A tryptophan in a loop marks the binding site on this target, a DUF1810 domain-containing protein from Synechococcales, possibly shown here as a single domain. Histidines and short stretches of helix surround it. The binder is a 91-residue minibinder that meets the site mainly with its second helix. All structures and binding effects here come from computation, not measurement.

Target sequence: MTQKDLHRFFQAQNNGSPSTYNSALAELAIGRKTGHWIWFVLPQLAGLGHSEMAKRYGLADLEEARDYLADPLLGQRLQAVISVIDEQLNQPAQSLELLMGGELDAAKTVSSLTLFEAAGMKSATLLLDRVGRRCERTLHKCRSDSQIDHQTL

Starting binder: MSKKKLIKLAIEIILEIVELIREIFALIRAIRNGGSDEEISEPLQKLVFSFEYLYELVWDFQDAFFKLLRRENGLDDDDDEDEEEEEEEER

Modelled complex:
Amino acid sequence: MTQKDLHRFFQAQNNGSPSTYNSALAELAIGRKTGHWIWFVLPQLAGLGHSEMAKRYGLADLEEARDYLADPLLGQRLQAVISVIDEQLNQPAQSLELLMGGELDAAKTVSSLTLFEAAGMKSATLLLDRVGRRCERTLHKCRSDSQIDHQTL
Amino acid sequence: MSKKKLIKLAIEIILEIVELIREIFALIRAIRNGGSDEEISEPLQKLVFSFEYLYELVWDFQDAFFKLLRRENGLDDDDDEDEEEEEEEER
């Protein structure tokens, strides 16, 4: 079940004391993700994941990713997360895989950043360039969306 | 390269199972201590999220395993380009 309104992200990120969002930042600042928050803190394009969480928090298309980025709170939080990841990668012994607690979440991070790069987020572009990876399935789906958008404009 | 991927996924699965077990015990403790709905719902949510993560790991393991079996038995033609795309996008 994929919700198309952004409220699901507010609810997930604001849940708890400290909030899940603040816990995610703290984990990344320490240098190791340990909680399972990737789906709603670094959302990826719908259709890429197989769990109910991946389905629930998938962004439907590039337009929803743009709406997410344009939201004053969600966009700011995404920028803060990207900034902490970027800072952690300054450590010589750090890698995205180590930081994110495994390759599965490293790949989800790349997929999310690739989507937000397509949505126009320059800091996502810079981090992806630094990591040297992009998610090809996301690029392919976003090119299809862009072609459809050009066709209607 | 496929066998290394399977071993890596198996290790991740084992580590997640250990975490799941820890979270089950945390839930049991919260219930035994007469926890409020809030005190029980937090470890329950962590357990649910850990199960969802394990499901994704197991799905990747099964996919990698059956792709390896098809290639070793000669059933898989060179049209399985999705393997690299799935690795990048689902990991």
């Amino acid at each position: 079940m994929t919700q198309k309104d952004l409220h699901r992200f507010f609810q997930a990120q604001n849940n708890g004391s400290p909030s899940t969002y603040n816990s995610a930042l703290a984990e990344l600042a320490i240098g190791r993700k340990t909680g399972h928050w990737i789906w709603f803190v670094l959302p990826q394009l719908a259709g890429l994941g197989h769990s109910e969480m991946a389905k629930r928090y998938g962004l439907a298309d590039l337009e929803e990713a743009r709406d997410y980025l344009a939201d004053p709170l969600l966009g700011q939080r995404l920028q803060a997360v990207i900034s902490v990841i970027d800072e952690q990668l300054n450590q010589p012994a750090q890698s995205l895989e180590l930081l994110m607690g495994g390759e599965l979440d490293a790949a989800k991070t790349v997929s999310s950043l690739t989507l937000f790069e397509a949505a126009g987020m320059k800091s996502a572009t810079l981090l992806l360039d630094r990591v040297g990876r992009r998610c090809e399935r996301t690029l392919h789906k976003c090119r299809s969306d862009s072609q459809i958008d050009h066709q209607t404009l | 390269m496929s066998k290394k991927k399977l071993i890596k996924l198996a290790i991740e699965i084992i580590l997640e199972i250990v975490e799941l077990i820890r979270e089950i015990f945390a839930l049991i403790r919260a219930i035994r201590n007469g926890g409020s709905d809030e005190e029980i719902s937090e470890p329950l949510q962590k357990l649910v999220f850990s199960f969802e993560y394990l499901y994704e790991l197991v799905w990747d393991f099964q996919d990698a395993f059956f792709k390896l079996l098809r290639r070793e038995n000669g059933l898989d033609d060179d049209d399985d380009e999705d393997e690299e795309e799935e690795e990048e996008e689902e990991r």

Each step mutates the incumbent, the best design so far, and is judged against it.

## Step 1: positions 45 and 53

Q: If we introduce Gln45→Arg + Tyr53→Trp, should we expect the binder to improve?

A: No, expect a large decline. In the incumbent, Gln45 hydrogen-bonds to the target's Asn15, and Tyr53 lies against its His36, Trp39, Leu104 and Asp105. The variant cannot be placed reliably. Both replacements are bulkier and may crowd the interface, but their effects cannot be separated.

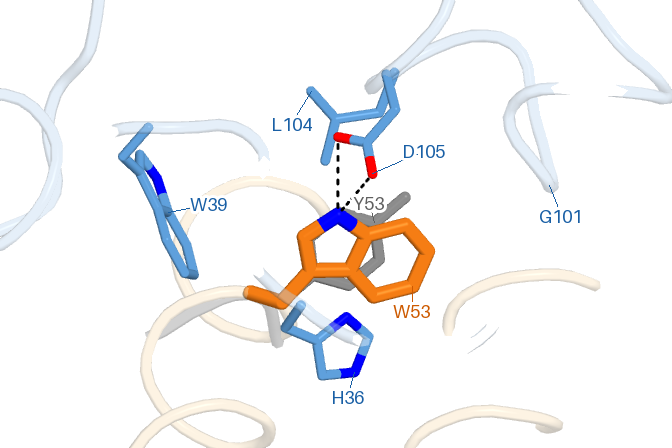
Tyr53→Trp near the target's His36, Trp39, Leu104 and Asp105, with the old side chain gray, the new one orange and target residues blue. These views use one predicted model apiece and draw its polar contacts as dashes; the discussion ignores those that don't recur across predictions.

## Step 2: positions 52 and 89

Q: Plainly, does Glu52→Arg + Glu89→Gly help or harm binding?

A: It is predicted to harm it badly. The binder's Glu52 nestles against the target's Trp39 and Ser51 and hydrogen-bonds to the backbone of the target's Glu52 and Met53. Arginine is long and cannot accept such bonds, which may be why no dependable pose emerges. Binder loop residue Glu89 has no lasting contact to lose.

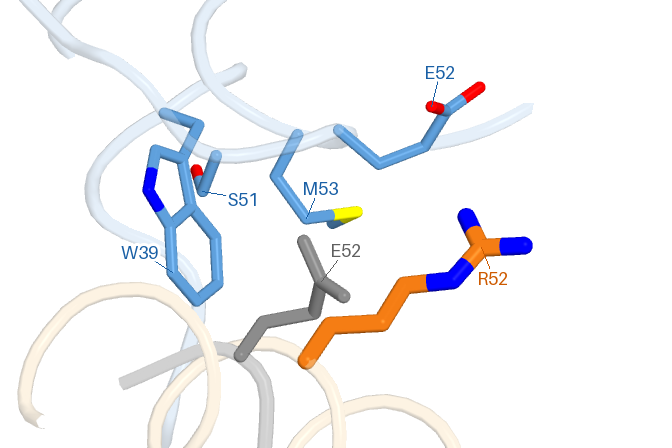
Glu52→Arg beside the target's Trp39, Ser51, Glu52 and Met53.

## Step 3: positions 57 and 90

Q: How does Leu57→Tyr + Glu90→Asp fare against the incumbent?

A: It fares worse in the prediction. Tyrosine rests on the target's Leu104 as leucine does, but the binder shifts. Its Glu56 loses a hydrogen bond to the target's Trp39 and a salt bridge to Lys108, and new hydrogen bonds elsewhere apparently do not compensate. The larger ring may force the move, as position 90 stays clear of the target.

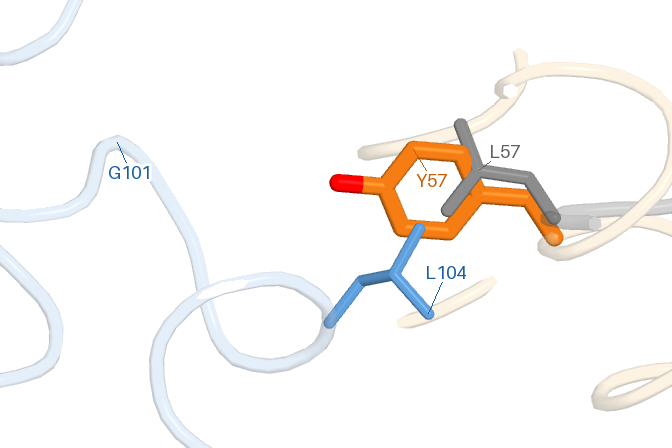
Leu57→Tyr beside the target's Gly101 and Leu104.

## Step 4: positions 57 and 85

Q: How would binding shift if the binder took on Leu57→Ile + Glu85→Asp?

A: It is expected to weaken. Isoleucine only grazes the target's Leu104, where leucine sits snugly, and the pose moves. Branching close to the backbone probably gives the wrong shape for this contact. Loop position 85 makes no lasting contact either way.

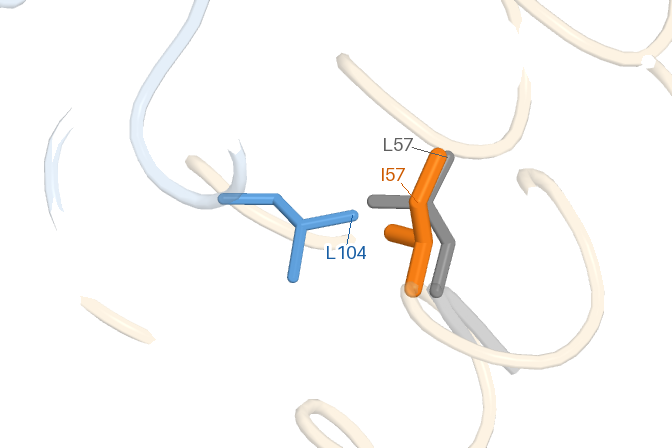
Leu57→Ile beside the target's Leu104.

## Step 5: positions 56 and 57

Q: Should we expect improvement from Glu56→Arg + Leu57→Met?

A: No, expect a steep decline. The binder's Glu56 hydrogen-bonds to the target's Trp39 and Ser51 and pairs with its Lys108. Arginine would face that lysine with a like charge, a plausible reason the variant finds no convincing pose. Methionine also alters the contact with Leu104 and may contribute.

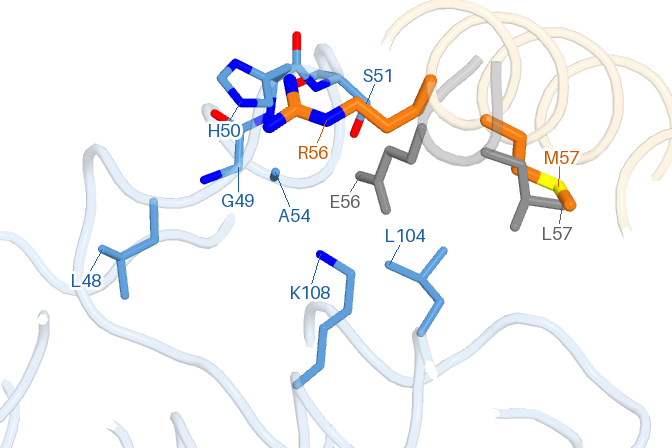
Glu56→Arg + Leu57→Met, laid onto the earlier pose, near the target's Ser51, Leu104 and Lys108.

## Step 6: positions 56 and 59

Q: Does Glu56→Gln + Trp59→Asn help or harm?

A: It harms modelled binding greatly. Glutamine keeps the length of glutamate but lacks the charge that attracts the target's Lys108. Asparagine removes the broad ring that the binder lays on the target's His50. Either loss could explain why the placement becomes uncertain.

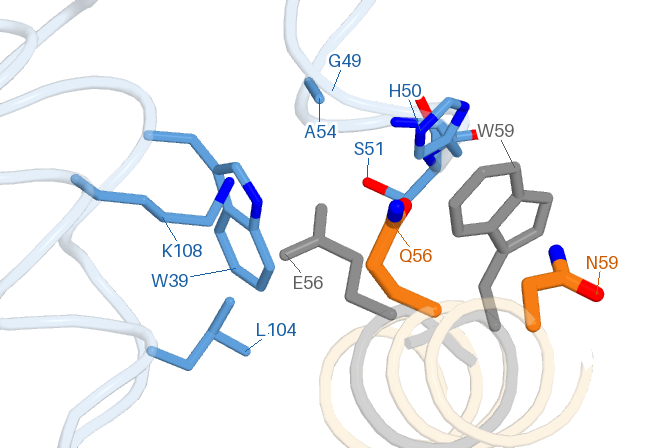
Glu56→Gln + Trp59→Asn, laid onto the earlier pose, near the target's Trp39, His50, Ser51 and Lys108.

## Step 7: positions 52 and 89 again

Q: How does the Glu52→Arg + Glu89→Asp variant compare with the incumbent?

A: It is predicted to fare far worse. Again there is no trustworthy pose, although the loop change is conservative this time. The shared arginine is the likely cause, since it displaces the binder's hydrogen bonds to the backbone of the target's Glu52 and Met53.

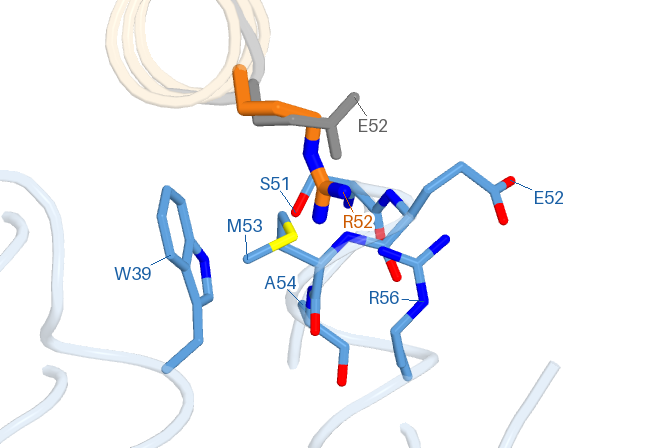
Glu52→Arg, laid onto the earlier pose, near the target's Trp39, Ser51, Met53 and Arg56.

## Step 8: positions 53 and 59

Q: What would Tyr53→Arg + Trp59→Leu do to binding?

A: Predicted binding would weaken. Arginine still touches the target's His36, Trp39 and Leu104 and gains a salt bridge to Asp105, but it comes close to the positive Lys33. Leucine meets the target's His50 with a smaller surface than tryptophan. The pose shifts, and the new salt bridge seems too little to offset giving up both rings.

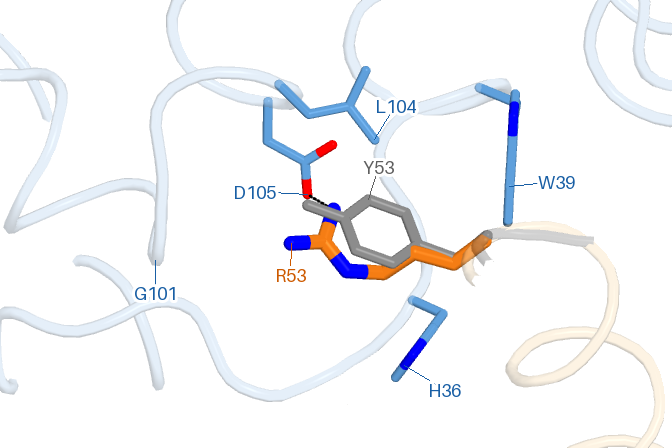
Tyr53→Arg among the target's His36, Trp39, Leu104 and Asp105.

## Step 9: positions 60 and 90

Q: If we introduce Asp60→Phe + Glu90→Asn, should the binder improve?

A: Yes, improvement is expected. The binder's Asp60 only brushes the target's Leu104, whereas phenylalanine spreads over Glu103, Leu104 and Ala107. Covering this largely nonpolar patch probably drives the gain, since position 90 stays out of contact. The pose adjusts, and the binder's Glu52 adds a hydrogen bond to the target's Ser51. Both mutations enter the new incumbent.

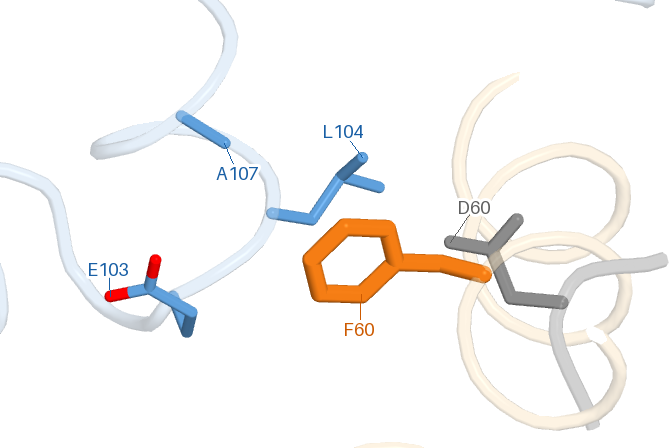
Asp60→Phe beside the target's Glu103, Leu104 and Ala107.

## Step 10: positions 16 and 60

Q: Is Glu16→Asn + Phe60→Gln a help or a harm?

A: A large harm, by prediction. Glu16, on the binder's first helix, hydrogen-bonds to the target's His36, which the shorter asparagine hardly reaches. Glutamine at 60 keeps the target's Leu104 but lets go of Glu103 and Ala107. Both losses may matter.

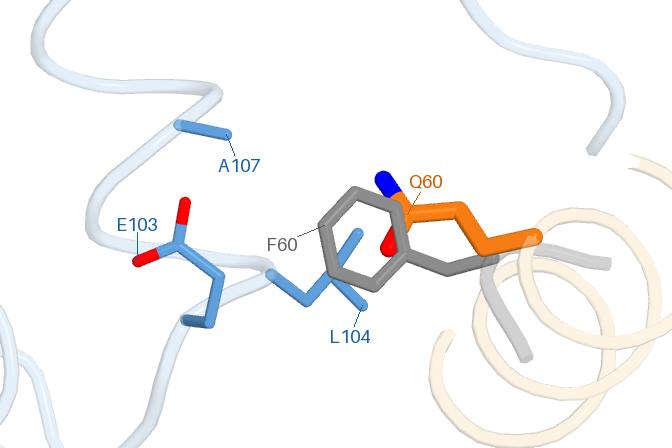
Phe60→Gln beside the target's Glu103, Leu104 and Ala107.

## Step 11: positions 12 and 52

Q: Briefly, how does Glu12→Ala + Glu52→Asn fare?

A: It fares far worse in the model. Alanine relieves a like-charge approach to the target's Glu97 but makes no lasting contact itself. Asn52 stays against the target's Trp39, Ser51 and Met53, yet lacks the glutamate's hydrogen bonds. Some contacts form elsewhere, but the binder's Phe49 and Glu56 lose packing and a hydrogen bond, respectively, with Trp39, and its Lys8 parts from Glu97. Neither mutation can be blamed alone.

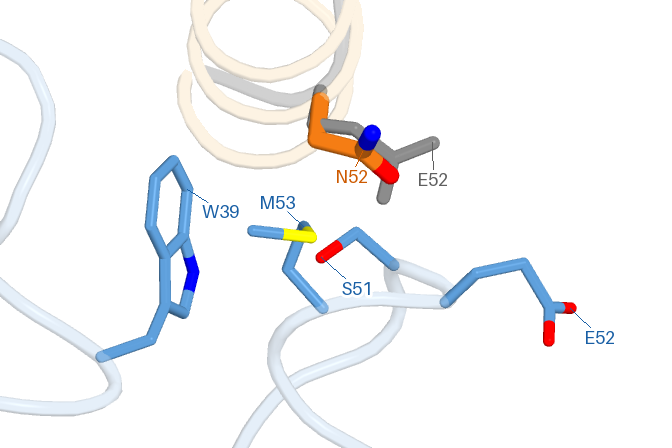
Glu52→Asn beside the target's Trp39, Ser51, Glu52 and Met53.

## Step 12: positions 45 and 49

Q: How would binding shift with Gln45→Met + Phe49→Gln?

A: It is expected to stay about the same. Methionine drops the hydrogen bond to the target's Asn15. Glutamine at 49 still leans on the target's Trp39 and Phe40 but leaves Met53. Those lost contacts seem dispensable, and the incumbent stays.

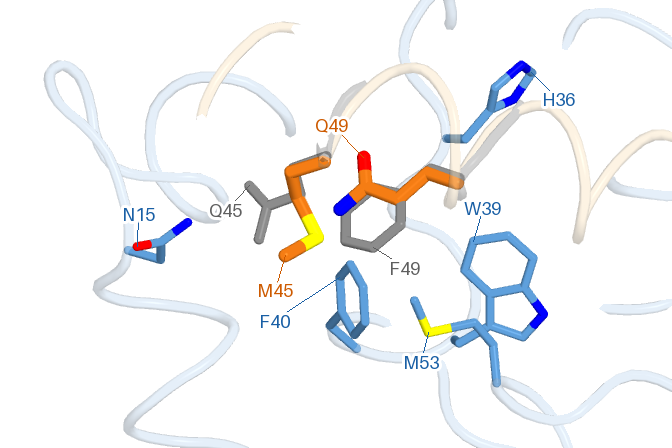
Gln45→Met + Phe49→Gln near the target's Asn15, Trp39, Phe40 and Met53.

## Step 13: positions 52 and 56

Q: Should we expect Glu52→Ala + Glu56→Lys to improve the binder?

A: No, expect a sharp decline. Alanine cannot hydrogen-bond to the target's Ser51 or the backbone beyond it, and lysine would turn attraction to the target's Lys108 into repulsion. With both polar anchors changed, no reliable pose is found.

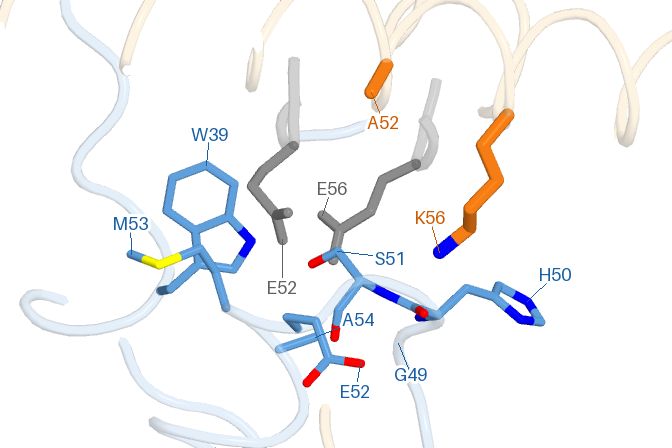
Glu52→Ala + Glu56→Lys, laid onto the earlier pose, near the target's Trp39, Ser51 and Met53.

## Step 14: positions 52 and 56 again

Q: Plainly, does Glu52→Asn + Glu56→Asp help or harm?

A: It is predicted to help. Asp56 keeps the glutamate's bonds to the target's Trp39, Ser51 and Lys108, and adds hydrogen bonds to the backbone of His50 and Ser51. Asn52 gives up its bond to Ser51 but holds the backbone of the target's Glu52 and Met53, which it fails to do in step 11. Shortening both side chains may let them fit this loop together. The pair joins the incumbent.

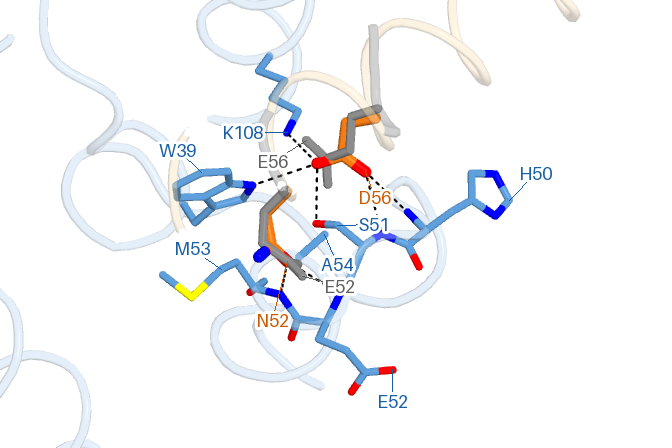
Glu52→Asn + Glu56→Asp among the target's Trp39, His50, Ser51, Met53 and Lys108.

## Step 15: positions 50 and 56

Q: How does Ser50→Thr + Asp56→Asn fare against the incumbent?

A: Its predicted binding is far worse. The binder's Ser50 only skims the target's His36, while Asp56 holds a web of polar bonds. Asparagine keeps the size but cannot form a salt bridge with the target's Lys108, and the pose becomes unreliable. Lost charge is the likelier cause, though threonine may contribute.

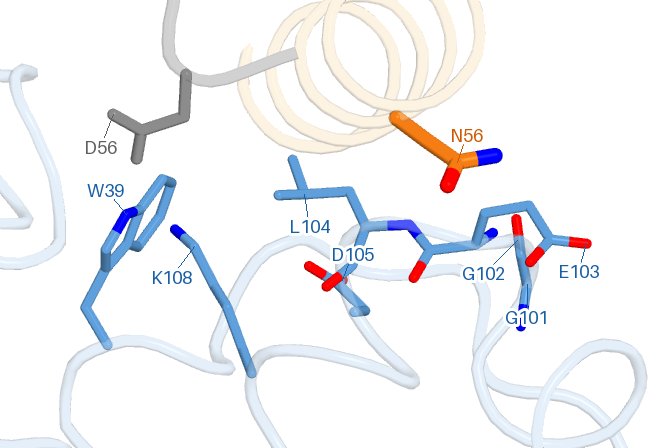
Asp56→Asn, laid onto the earlier pose, near the target's Trp39, Asp105 and Lys108.

## Step 16: positions 49 and 84

Q: How would binding shift if the binder took on Phe49→Tyr + Glu84→Ser?

A: No real shift is predicted. Tyrosine covers the target's Trp39, Phe40 and Met53 as phenylalanine does, losing only His36. Loop position 84 makes no lasting contact. The incumbent stays.

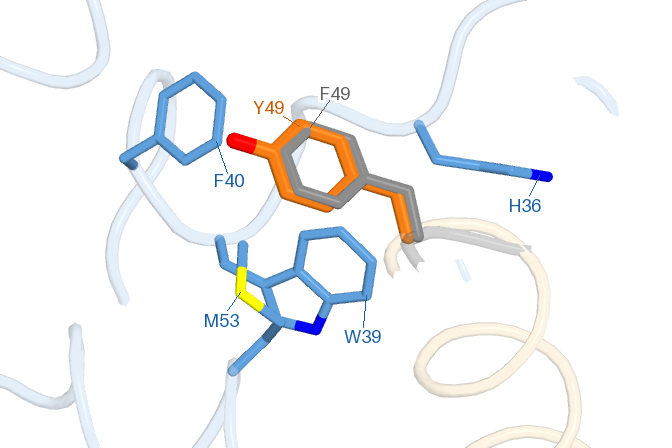
Phe49→Tyr beside the target's His36, Trp39, Phe40 and Met53.

## The best design

The step 14 design is the best overall, carrying Glu52→Asn + Glu56→Asp + Asp60→Phe + Glu90→Asn. It is predicted to bind far better than the start, with a confidently modelled interface.

Final binder: MSKKKLIKLAIEIILEIVELIREIFALIRAIRNGGSDEEISEPLQKLVFSFNYLYDLVWFFQDAFFKLLRRENGLDDDDDEDEEEEEEENR

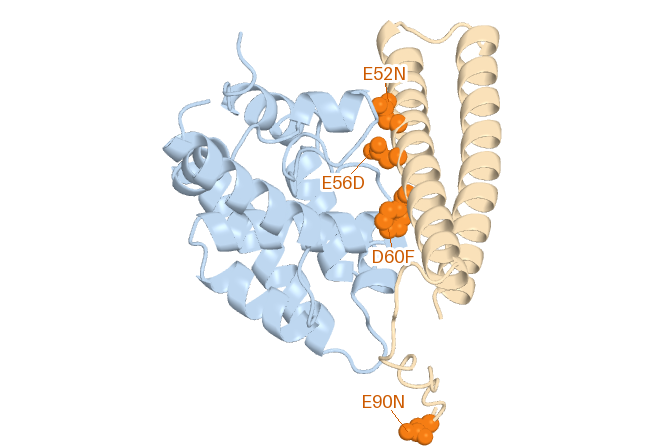
The final complex, with the target pale blue, the binder pale orange and side chains that differ from the start as orange spheres.

## What this target wants

The predictions favor a negative charge at binder position 56, facing the target's Trp39, Ser51 and Lys108, and a side chain at 52 that hydrogen-bonds to the backbone of the target's Glu52 and Met53. Asp56 with Asn52 does best, as a pair.

Around that polar core, they favor nonpolar and aromatic cover: binder Phe60 and Leu57 on the target's Leu104, Tyr53 across His36, Trp39 and Leu104, and Tyr55 and Trp59 on His50. On the first helix, Glu16 bonds to the target's His36 and Glu12 to the backbone of Glu103, though neither is tested alone. Binder positions 45 and 49 look tolerant of some change, and the mutated acidic loop positions make no lasting contact.

The computed results argue against arginine at 52, a neutral or positive residue at 56, tyrosine or isoleucine at 57, and polar replacements for Phe60.